Scientist: The target is Cupin from Emiliania huxleyi: MTAGIRIVKPVDVVDAPDLTITEYVGRVASADSACSACVATVRTATKELPQCPSFDEFVLVLEGEVHIMHGANLTECAIVRAGEGLVLRKHTRVQWVWPGPCKYVPICLPAFSPSNCGREETFGGPAAKTEASMDRLRELHAASGLAMARSRLESAASTWFGGVALGLLLGVATARALR

The starting minibinder is: MLSKKEQKFLYYFIIDVLSDWIEELREKVEDNPDNEQLKEVLRYYIEEFFKYYRKLQELKKEDE

The two are predicted to dock like this:
Amino acid sequence: MTAGIRIVKPVDVVDAPDLTITEYVGRVASADSACSACVATVRTATKELPQCPSFDEFVLVLEGEVHIMHGANLTECAIVRAGEGLVLRKHTRVQWVWPGPCKYVPICLPAFSPSNCGREETFGGPAAKTEASMDRLRELHAASGLAMARSRLESAASTWFGGVALGLLLGVATARALR
Amino acid sequence: MLSKKEQKFLYYFIIDVLSDWIEELREKVEDNPDNEQLKEVLRYYIEEFFKYYRKLQELKKEDE
Repeated sequence: MTAGIRIVKPVDVVDAPDLTITEYVGRVASADSACSACVATVRTATKELPQCPSFDEFVLVLEGEVHIMHGANLTECAIVRAGEGLVLRKHTRVQWVWPGPCKYVPICLPAFSPSNCGREETFGGPAAKTEASMDRLRELHAASGLAMARSRLESAASTWFGGVALGLLLGVATARALR
Repeated sequence: MLSKKEQKFLYYFIIDVLSDWIEELREKVEDNPDNEQLKEVLRYYIEEFFKYYRKLQELKKEDE
């Protein structure tokens, strides 16, 4: 009942005035690192800071369109409209621009994280992901990381030492890390 | 000199990177059970994760 099939409750990982991203599979929603899949809704014309991710990204555009700025100095433009898909190979510098409302499904391999997206935090200018929404995104990923790290510590400890003594050591270490 | 905001960003980034490295290394340890060095590196990464996670939590308490 647990190993092969899991139903996932989606999580709004970005909740900003012009952009909502809901994760259905990934590090936050399902504790998976192999891939992430989200539904993103852009409500009005906006753009995001440039990024150069270390993941491959596959996008289904369901409504509206996205303009992907790329190339030297981000001067080239690929327009992807509703009913089309987009393949963004890792290590490609792009900037996402939405000329109006848009709904799309980004799928990342490996799963998206704040550290693998390569977002150019110092580029400047307005961004669809606000500072507050980025803080929340980072906190959600930190919480996911904590759950995973605690699980890995417990697994390693049970392999190396006897259960009772080790449980006490792990309890103290975990309590200090959380406090 | 880093501001509190810059320190929070740094600590979030470090623990996120360590999370990724821990998962990747766990797979290598499972695939190479006789490699004691990989197990020690994994333990080190887990310890570093908790160190920076604590630093982040302490920094967040200052914002209360």

All structures here, and all verdicts on binding, are computed rather than measured.

Rate the binder mutant Phe9Leu/Tyr12Asp: helps, hurts, or neutral?

Colleague: It hurts badly, by prediction. Originally, Phe9 lies against target Glu121 and Arg138, while Tyr12 contacts target Arg138, Glu139 and Ala142 and hydrogen-bonds to Glu139. The mutant cannot be placed reliably. Losing both rings and bringing an acid near Glu139 could explain that.

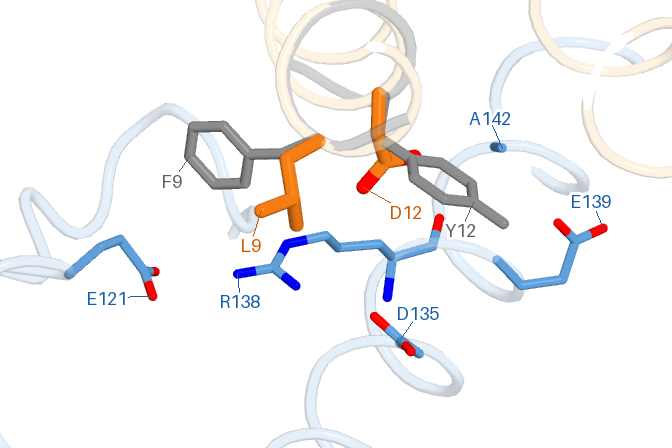
Phe9Leu/Tyr12Asp overlaid on the earlier pose near target Glu121, Arg138 and Glu139, with old side chains gray, new ones orange and target residues blue. These views use one predicted model apiece and draw its polar contacts as dashes; only those that persist from model to model count as bonds in the text.

Scientist: Which direction does affinity move with Arg43Leu/Tyr44Lys?

Colleague: Upward, as modelled, making this the current lead. Leu43 keeps the arginine's contact with target Trp160 and adds target Leu168, a greasy patch that plausibly suits an uncharged side chain. Position 44 has no lasting contact either way, though its contribution can't be separated. Binder Phe50 and Arg54 lose touch with target Ala177.

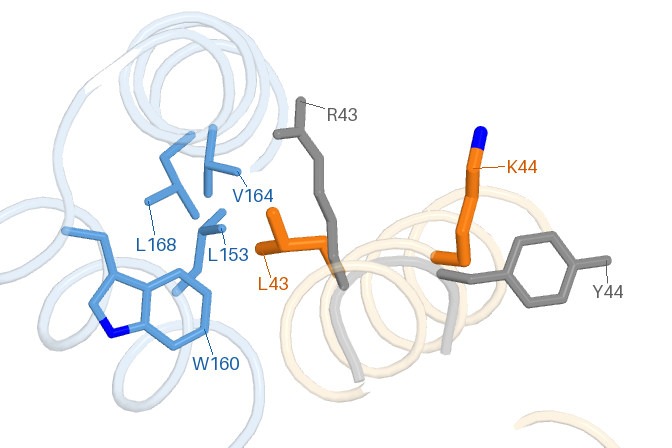
Arg43Leu/Tyr44Lys with target Trp160 and Leu168.

Scientist: Could Lys5Ile/Phe50Tyr cost the binder some grip?

Colleague: Yes, the predicted grip loosens sharply, and the binder shifts position. Ile5 cannot make the lysine's salt bridge to target Glu131. Phe50 sits among target Leu146, Ala149, Arg150, Leu153 and Ala175; tyrosine keeps only Leu146 and picks up Thr174. Its hydroxyl may suit that largely nonpolar surface poorly.

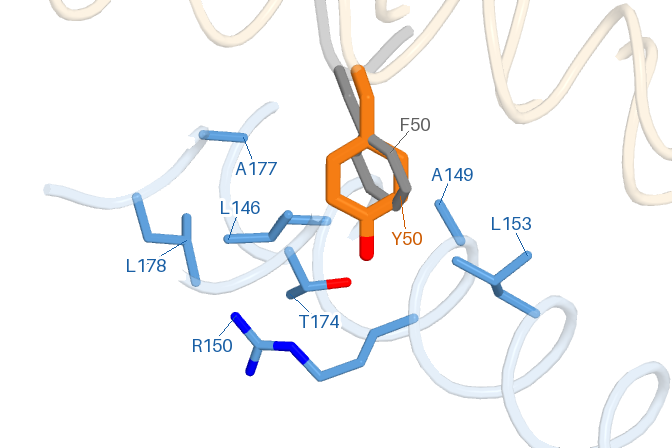
Phe50Tyr with target Leu146, Ala149, Leu153 and Thr174.

Scientist: Summarise the binding consequence of Arg26Asp/Ile46Leu.

Colleague: Enhanced binding is predicted, so this becomes the current lead. Binder Arg26, in the first helix, sat beside target Arg152, positive against positive; aspartate turns that into a salt bridge. In the second helix, Leu46 keeps target Leu153 and trades Arg152 for Ala149. Binder Glu23 gives up its own bridge to Arg152 and hydrogen-bonds to target Ser33. The charge reversal is an appealing explanation, but either mutation could contribute.

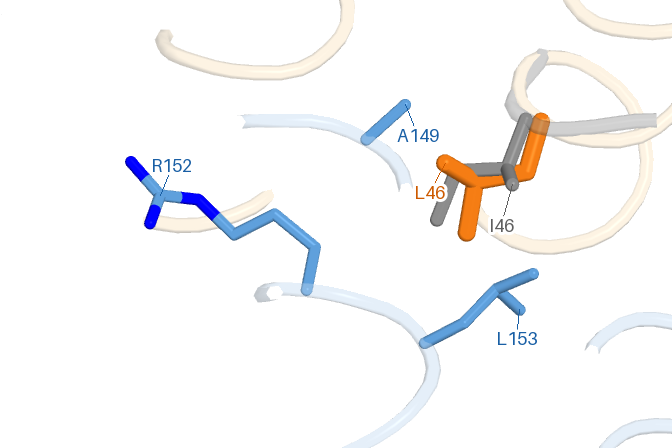
Ile46Leu with target Ala149, Arg152 and Leu153.

Scientist: Is binding better after Tyr12His/Tyr53Val, or not?

Colleague: Not. It's predicted to be far worse. His12 still hydrogen-bonds to target Glu139 and adds a bond to the Arg138 backbone, but loses Ala142. Valine seems too short to reach target Ala142 and Leu146, which Tyr53 covers. Binder Asp16 also loses hydrogen bonds to target Ser113 and Ser115.

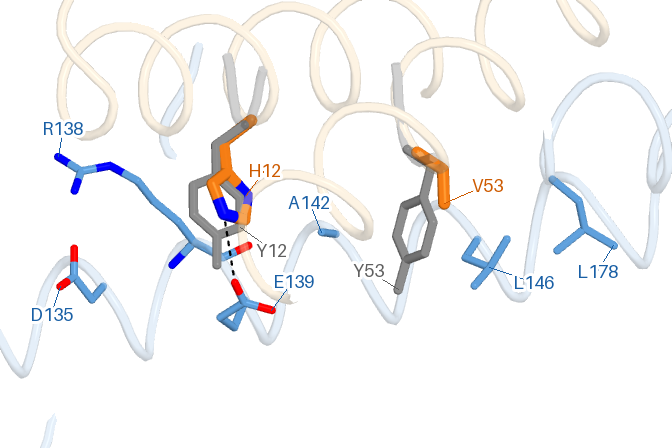
Tyr12His/Tyr53Val with target Arg138, Glu139, Ala142 and Leu146.

Scientist: Is Glu36Thr/Leu46Lys something I'd regret ordering?

Colleague: Probably; computed binding gets much worse, and no trustworthy complex emerges. Glu36 has no lasting target contact, whereas Leu46 rests on target Ala149 and Leu153. I suspect the lysine, which would bring a positive charge to a nonpolar spot near target Arg152.

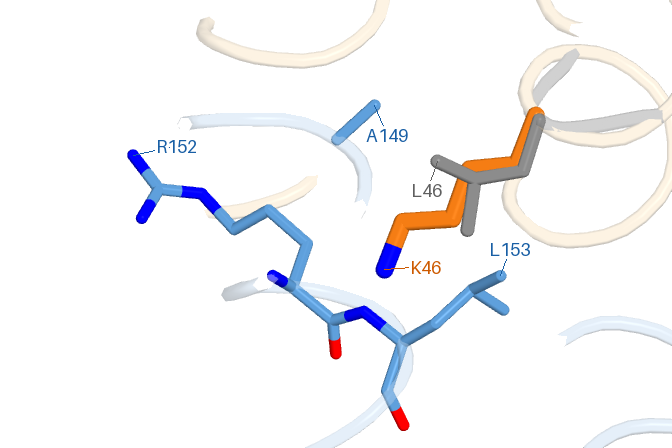
Leu46Lys superposed on the earlier pose, with target Ala149, Arg152 and Leu153.

Scientist: How would you rate Val29Leu/Leu43Val?

Colleague: About neutral in the prediction, so the current lead stays. Val29 only grazes target Trp160, and the longer leucine settles against it. Leu43, by now just brushing target Leu153, gives way to a valine touching target Leu168. These contacts may matter little, or the changes may offset each other.

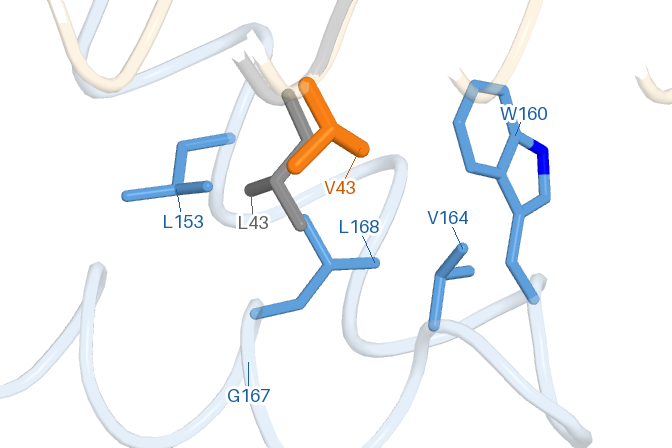
Leu43Val with target Leu153, Trp160 and Leu168.

Scientist: Which way does affinity go with Ile22Arg/Tyr53Val?

Colleague: Steeply downward, as computed. Arg22 maintains the isoleucine's contact with target Met148, though it may bring unwelcome charge near target Arg152. Val53 again lets go of target Ala142 and Leu146. A new contact between binder Leu42 and Arg152 apparently doesn't compensate.

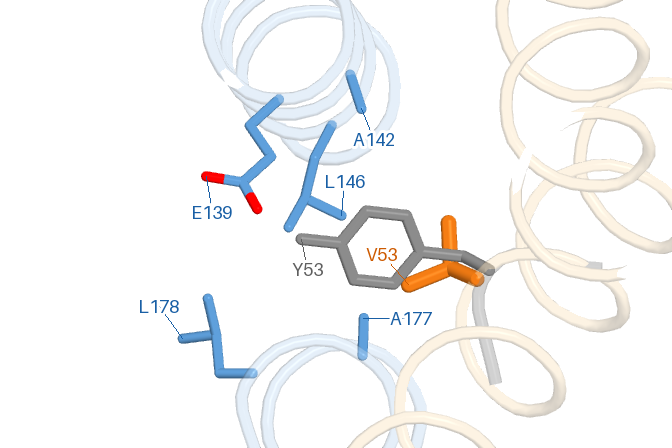
Tyr53Val with target Ala142 and Leu146.

Scientist: Could Asp16Gly/Leu43Phe weaken the hold?

Colleague: Yes, the modelled hold weakens. Asp16 hydrogen-bonds to Ser113 and Ser115 in a target loop, including the Ser115 backbone. Glycine hardly reaches that loop and tends to destabilise helices. Phe43 makes fuller contact with target Leu153, and binder Phe13 gains a backbone hydrogen bond to Ser115, but these seem not to replace the aspartate's bonds.

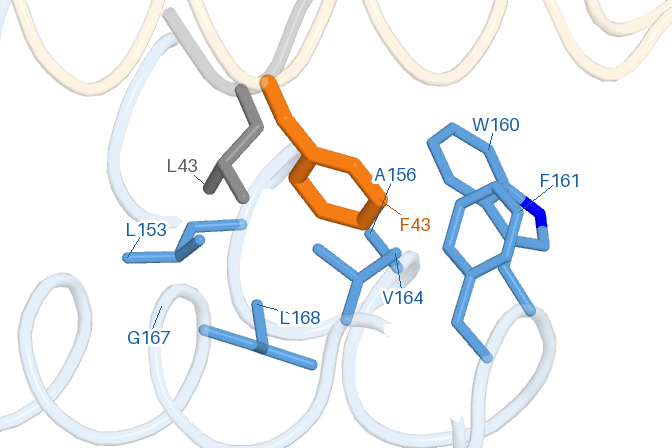
Leu43Phe with target Leu153, Trp160 and Leu168.

Scientist: Sum up what Phe9Tyr/Tyr53Lys does to binding.

Colleague: Greatly reduced binding is expected. Tyr9 retains the phenylalanine's contacts with target Glu121 and Arg138. Lys53 keeps target Leu146 and reaches Leu178, but loses Ala142. A flexible, charged chain is probably a poor substitute for a ring over those nonpolar residues.

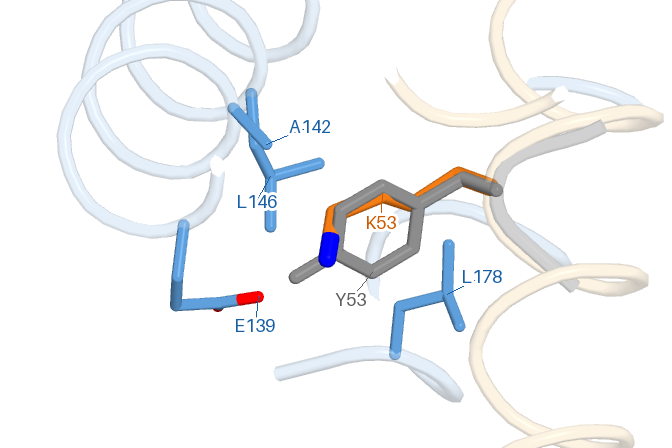
Tyr53Lys with target Ala142, Leu146 and Leu178.

Scientist: Does Asp16Ser/Lys39Leu make binding better?

Colleague: No, the prediction is much worse. Ser16 still hydrogen-bonds to target Ser113 and Ser115 and adds contact with Pro114, while Leu39 lies against target Trp160 as the lysine did. The contacts don't explain the drop, although a charged aspartate may accept stronger hydrogen bonds than serine.

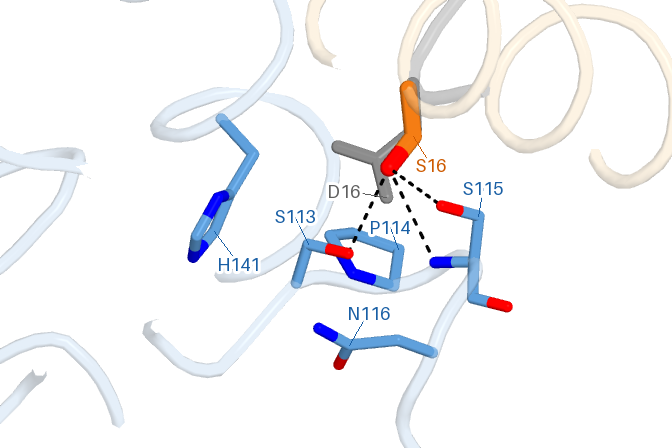
Asp16Ser with target Ser113, Pro114 and Ser115.

Scientist: Would I regret ordering Leu42Arg/Lys60Tyr?

Colleague: Probably; predicted binding falls a long way, with no dependable placement for the binder. In the current lead, Leu42 leans on target Trp160 and Lys60 forms a salt bridge with target Glu139. The mutant puts charge at the hydrophobic contact and removes it from the ionic one, and either could be costly.

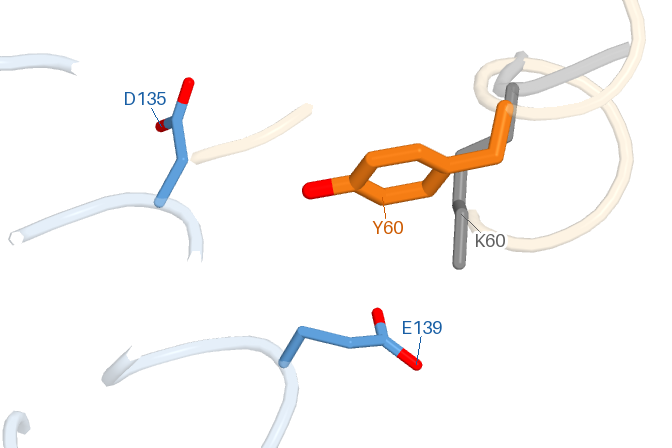
Lys60Tyr overlaid on the earlier pose, with target Asp135 and Glu139.

Scientist: Ser19Glu/Asp26Leu: helps, hurts, or neutral?

Colleague: It hurts greatly in the calculation. Ser19 only skims target Gly145 and Met148; glutamate contacts both and forms a salt bridge to target Arg27. Leu26 still touches target Arg152 but cannot pair with its charge, and binder Ile15 loses target Ala142. The lost bridge may outweigh the new one, or glutamate may crowd its site.

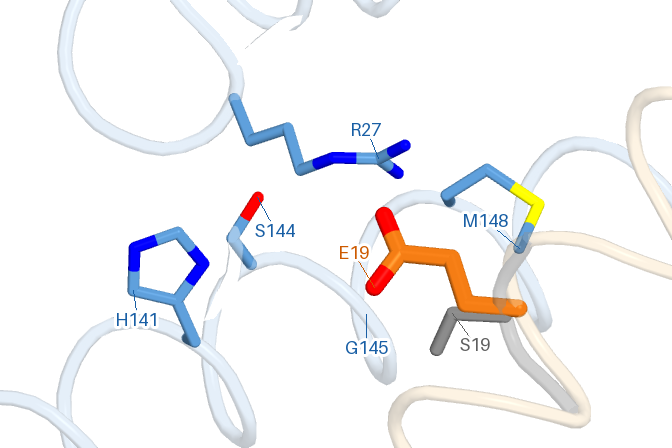
Ser19Glu with target Arg27, Gly145 and Met148.

Scientist: Where does affinity move with Lys39Leu/Tyr53Phe?

Colleague: Downward, by prediction. Leu39 preserves the contact with target Trp160, and Phe53 those with target Ala142 and Leu146, so the contacts offer no explanation. Both mutants carrying Lys39Leu lose ground, but each has a second mutation, so the tyrosine's hydroxyl could matter too.

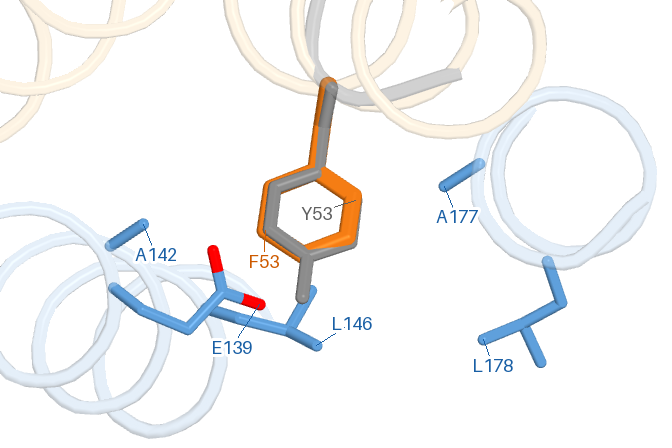
Tyr53Phe with target Ala142 and Leu146.

Scientist: Might Ile22Asp/Arg54Gln cost some grip?

Colleague: Yes, the computed grip loosens drastically, leaving no credible bound arrangement. Ile22 rests against target Met148, while Arg54 has no persistent partner in the current lead. A short, charged aspartate facing methionine is the likelier cause.

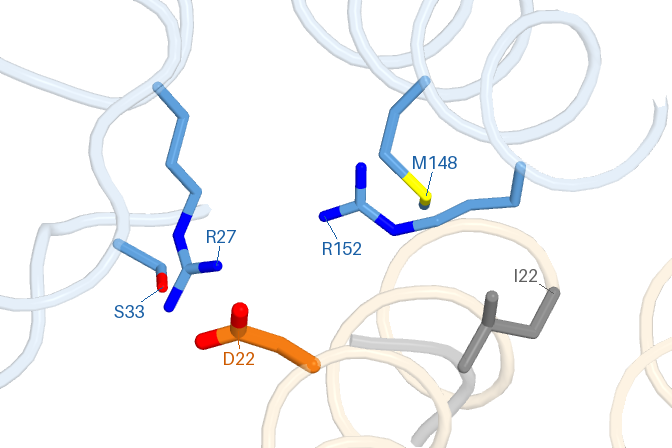
Ile22Asp superposed on the earlier pose, with target Met148 and Arg152.

Scientist: What is the binding consequence of Phe49Val/Tyr53Phe?

Colleague: Sharply reduced binding, as modelled. Phe49 spans target Gly145, Leu146 and Ala149, and valine no longer reaches Gly145. Glycine leaves a hollow on a helix that a large ring can plausibly fill. Phe53 keeps target Ala142 and Leu146, but binder Tyr12 loses its hydrogen bond to target Glu139.

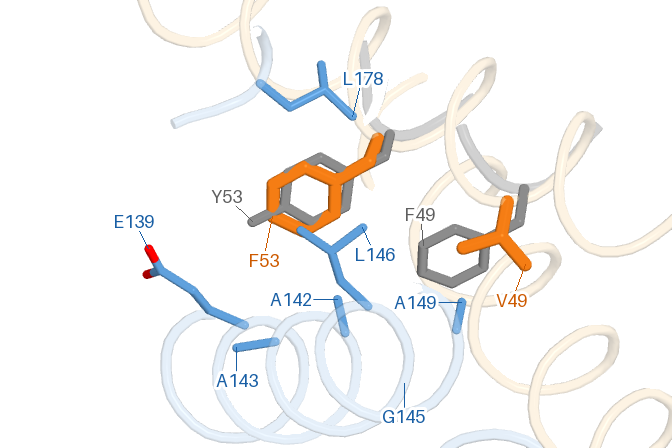
Phe49Val/Tyr53Phe with target Ala142, Gly145, Leu146 and Ala149.

Scientist: Is binding better with Ser19Lys/Phe50Tyr, or not?

Colleague: Not. The prediction is far worse. Lys19 reaches target Gly145 and Met148 and hydrogen-bonds to Ser144, but brings its positive charge close to target Arg27. Tyr50 keeps target Leu146, Ala149 and Leu153 and bonds to the Arg150 backbone, while binder Glu23 loses its bond to target Ser33. Repulsion may contribute, though glutamate at 19 also came with a loss, so size could matter as well.

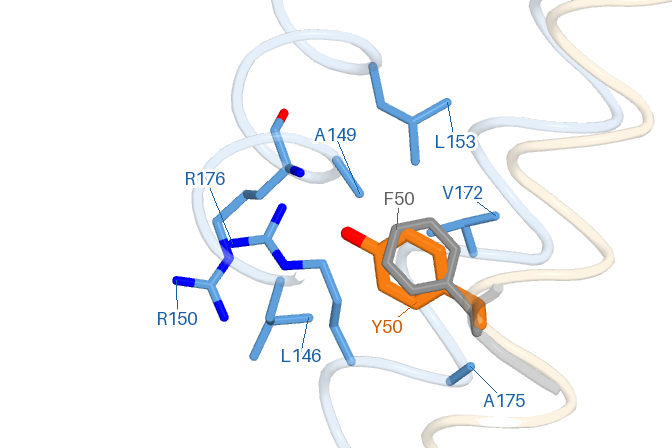
Phe50Tyr with target Leu146, Ala149, Arg150 and Leu153.

Scientist: Binding-wise, would I regret Tyr12Asn/Tyr53His?

Colleague: Probably; expected binding is much worse, and the complex can't be modelled with confidence. Both tyrosines contact target Ala142, with Tyr12 also engaging Arg138 and Glu139, and Tyr53 Leu146. Smaller polar side chains presumably leave that stretch of helix poorly covered.

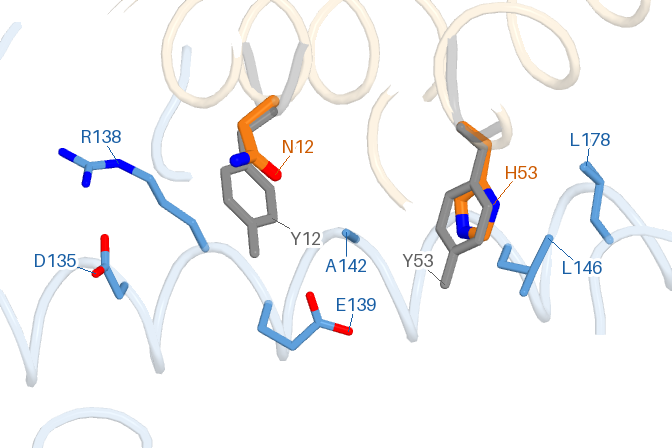
Tyr12Asn/Tyr53His overlaid on the earlier pose, with target Arg138, Glu139, Ala142 and Leu146.

Scientist: Which design comes out best overall?

Colleague: The one carrying Arg26Asp/Arg43Leu/Tyr44Lys/Ile46Leu. It is predicted to bind far better than the starting design, with a confidently modelled interface. Its sequence is: MLSKKEQKFLYYFIIDVLSDWIEELDEKVEDNPDNEQLKEVLLKYLEEFFKYYRKLQELKKEDE

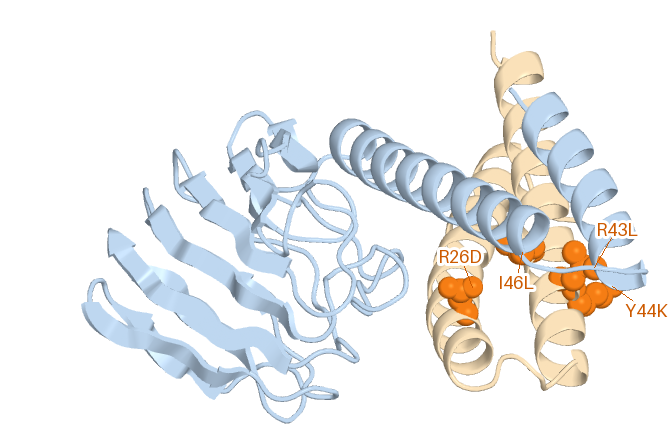
The whole final complex, with the target pale blue, the binder pale orange and side chains that differ from the start as orange spheres.

Scientist: So what does this target want from a binder?

Colleague: The predictions favor hydrophobic cover along the target helix from Ala142 to Leu153. The binder supplies it with rings at Phe49, Phe50 and Tyr53 and aliphatic side chains at Ile15, Ile22 and Leu46. Phe9 and Tyr12 extend the aromatic cover over target Arg138, with Tyr12 hydrogen-bonding to Glu139. Position 43 seems content with leucine or valine.

Around that core, they favor complementary polar groups: binder Asp26 for target Arg152, Asp20 and Glu23 for Arg27, Lys5 for Glu131, Lys60 for Glu139, and Asp16 for the Ser113 and Ser115 loop.

They argue against shrinking the rings, adding a hydroxyl at 50, putting charge at 22, 42 or 46, lengthening Ser19 into a charged residue, or placing positive groups beside the target's arginines. Every mutant that replaces Tyr53 fares worse, even with phenylalanine. Because the mutations come in pairs, each single-position preference remains an inference.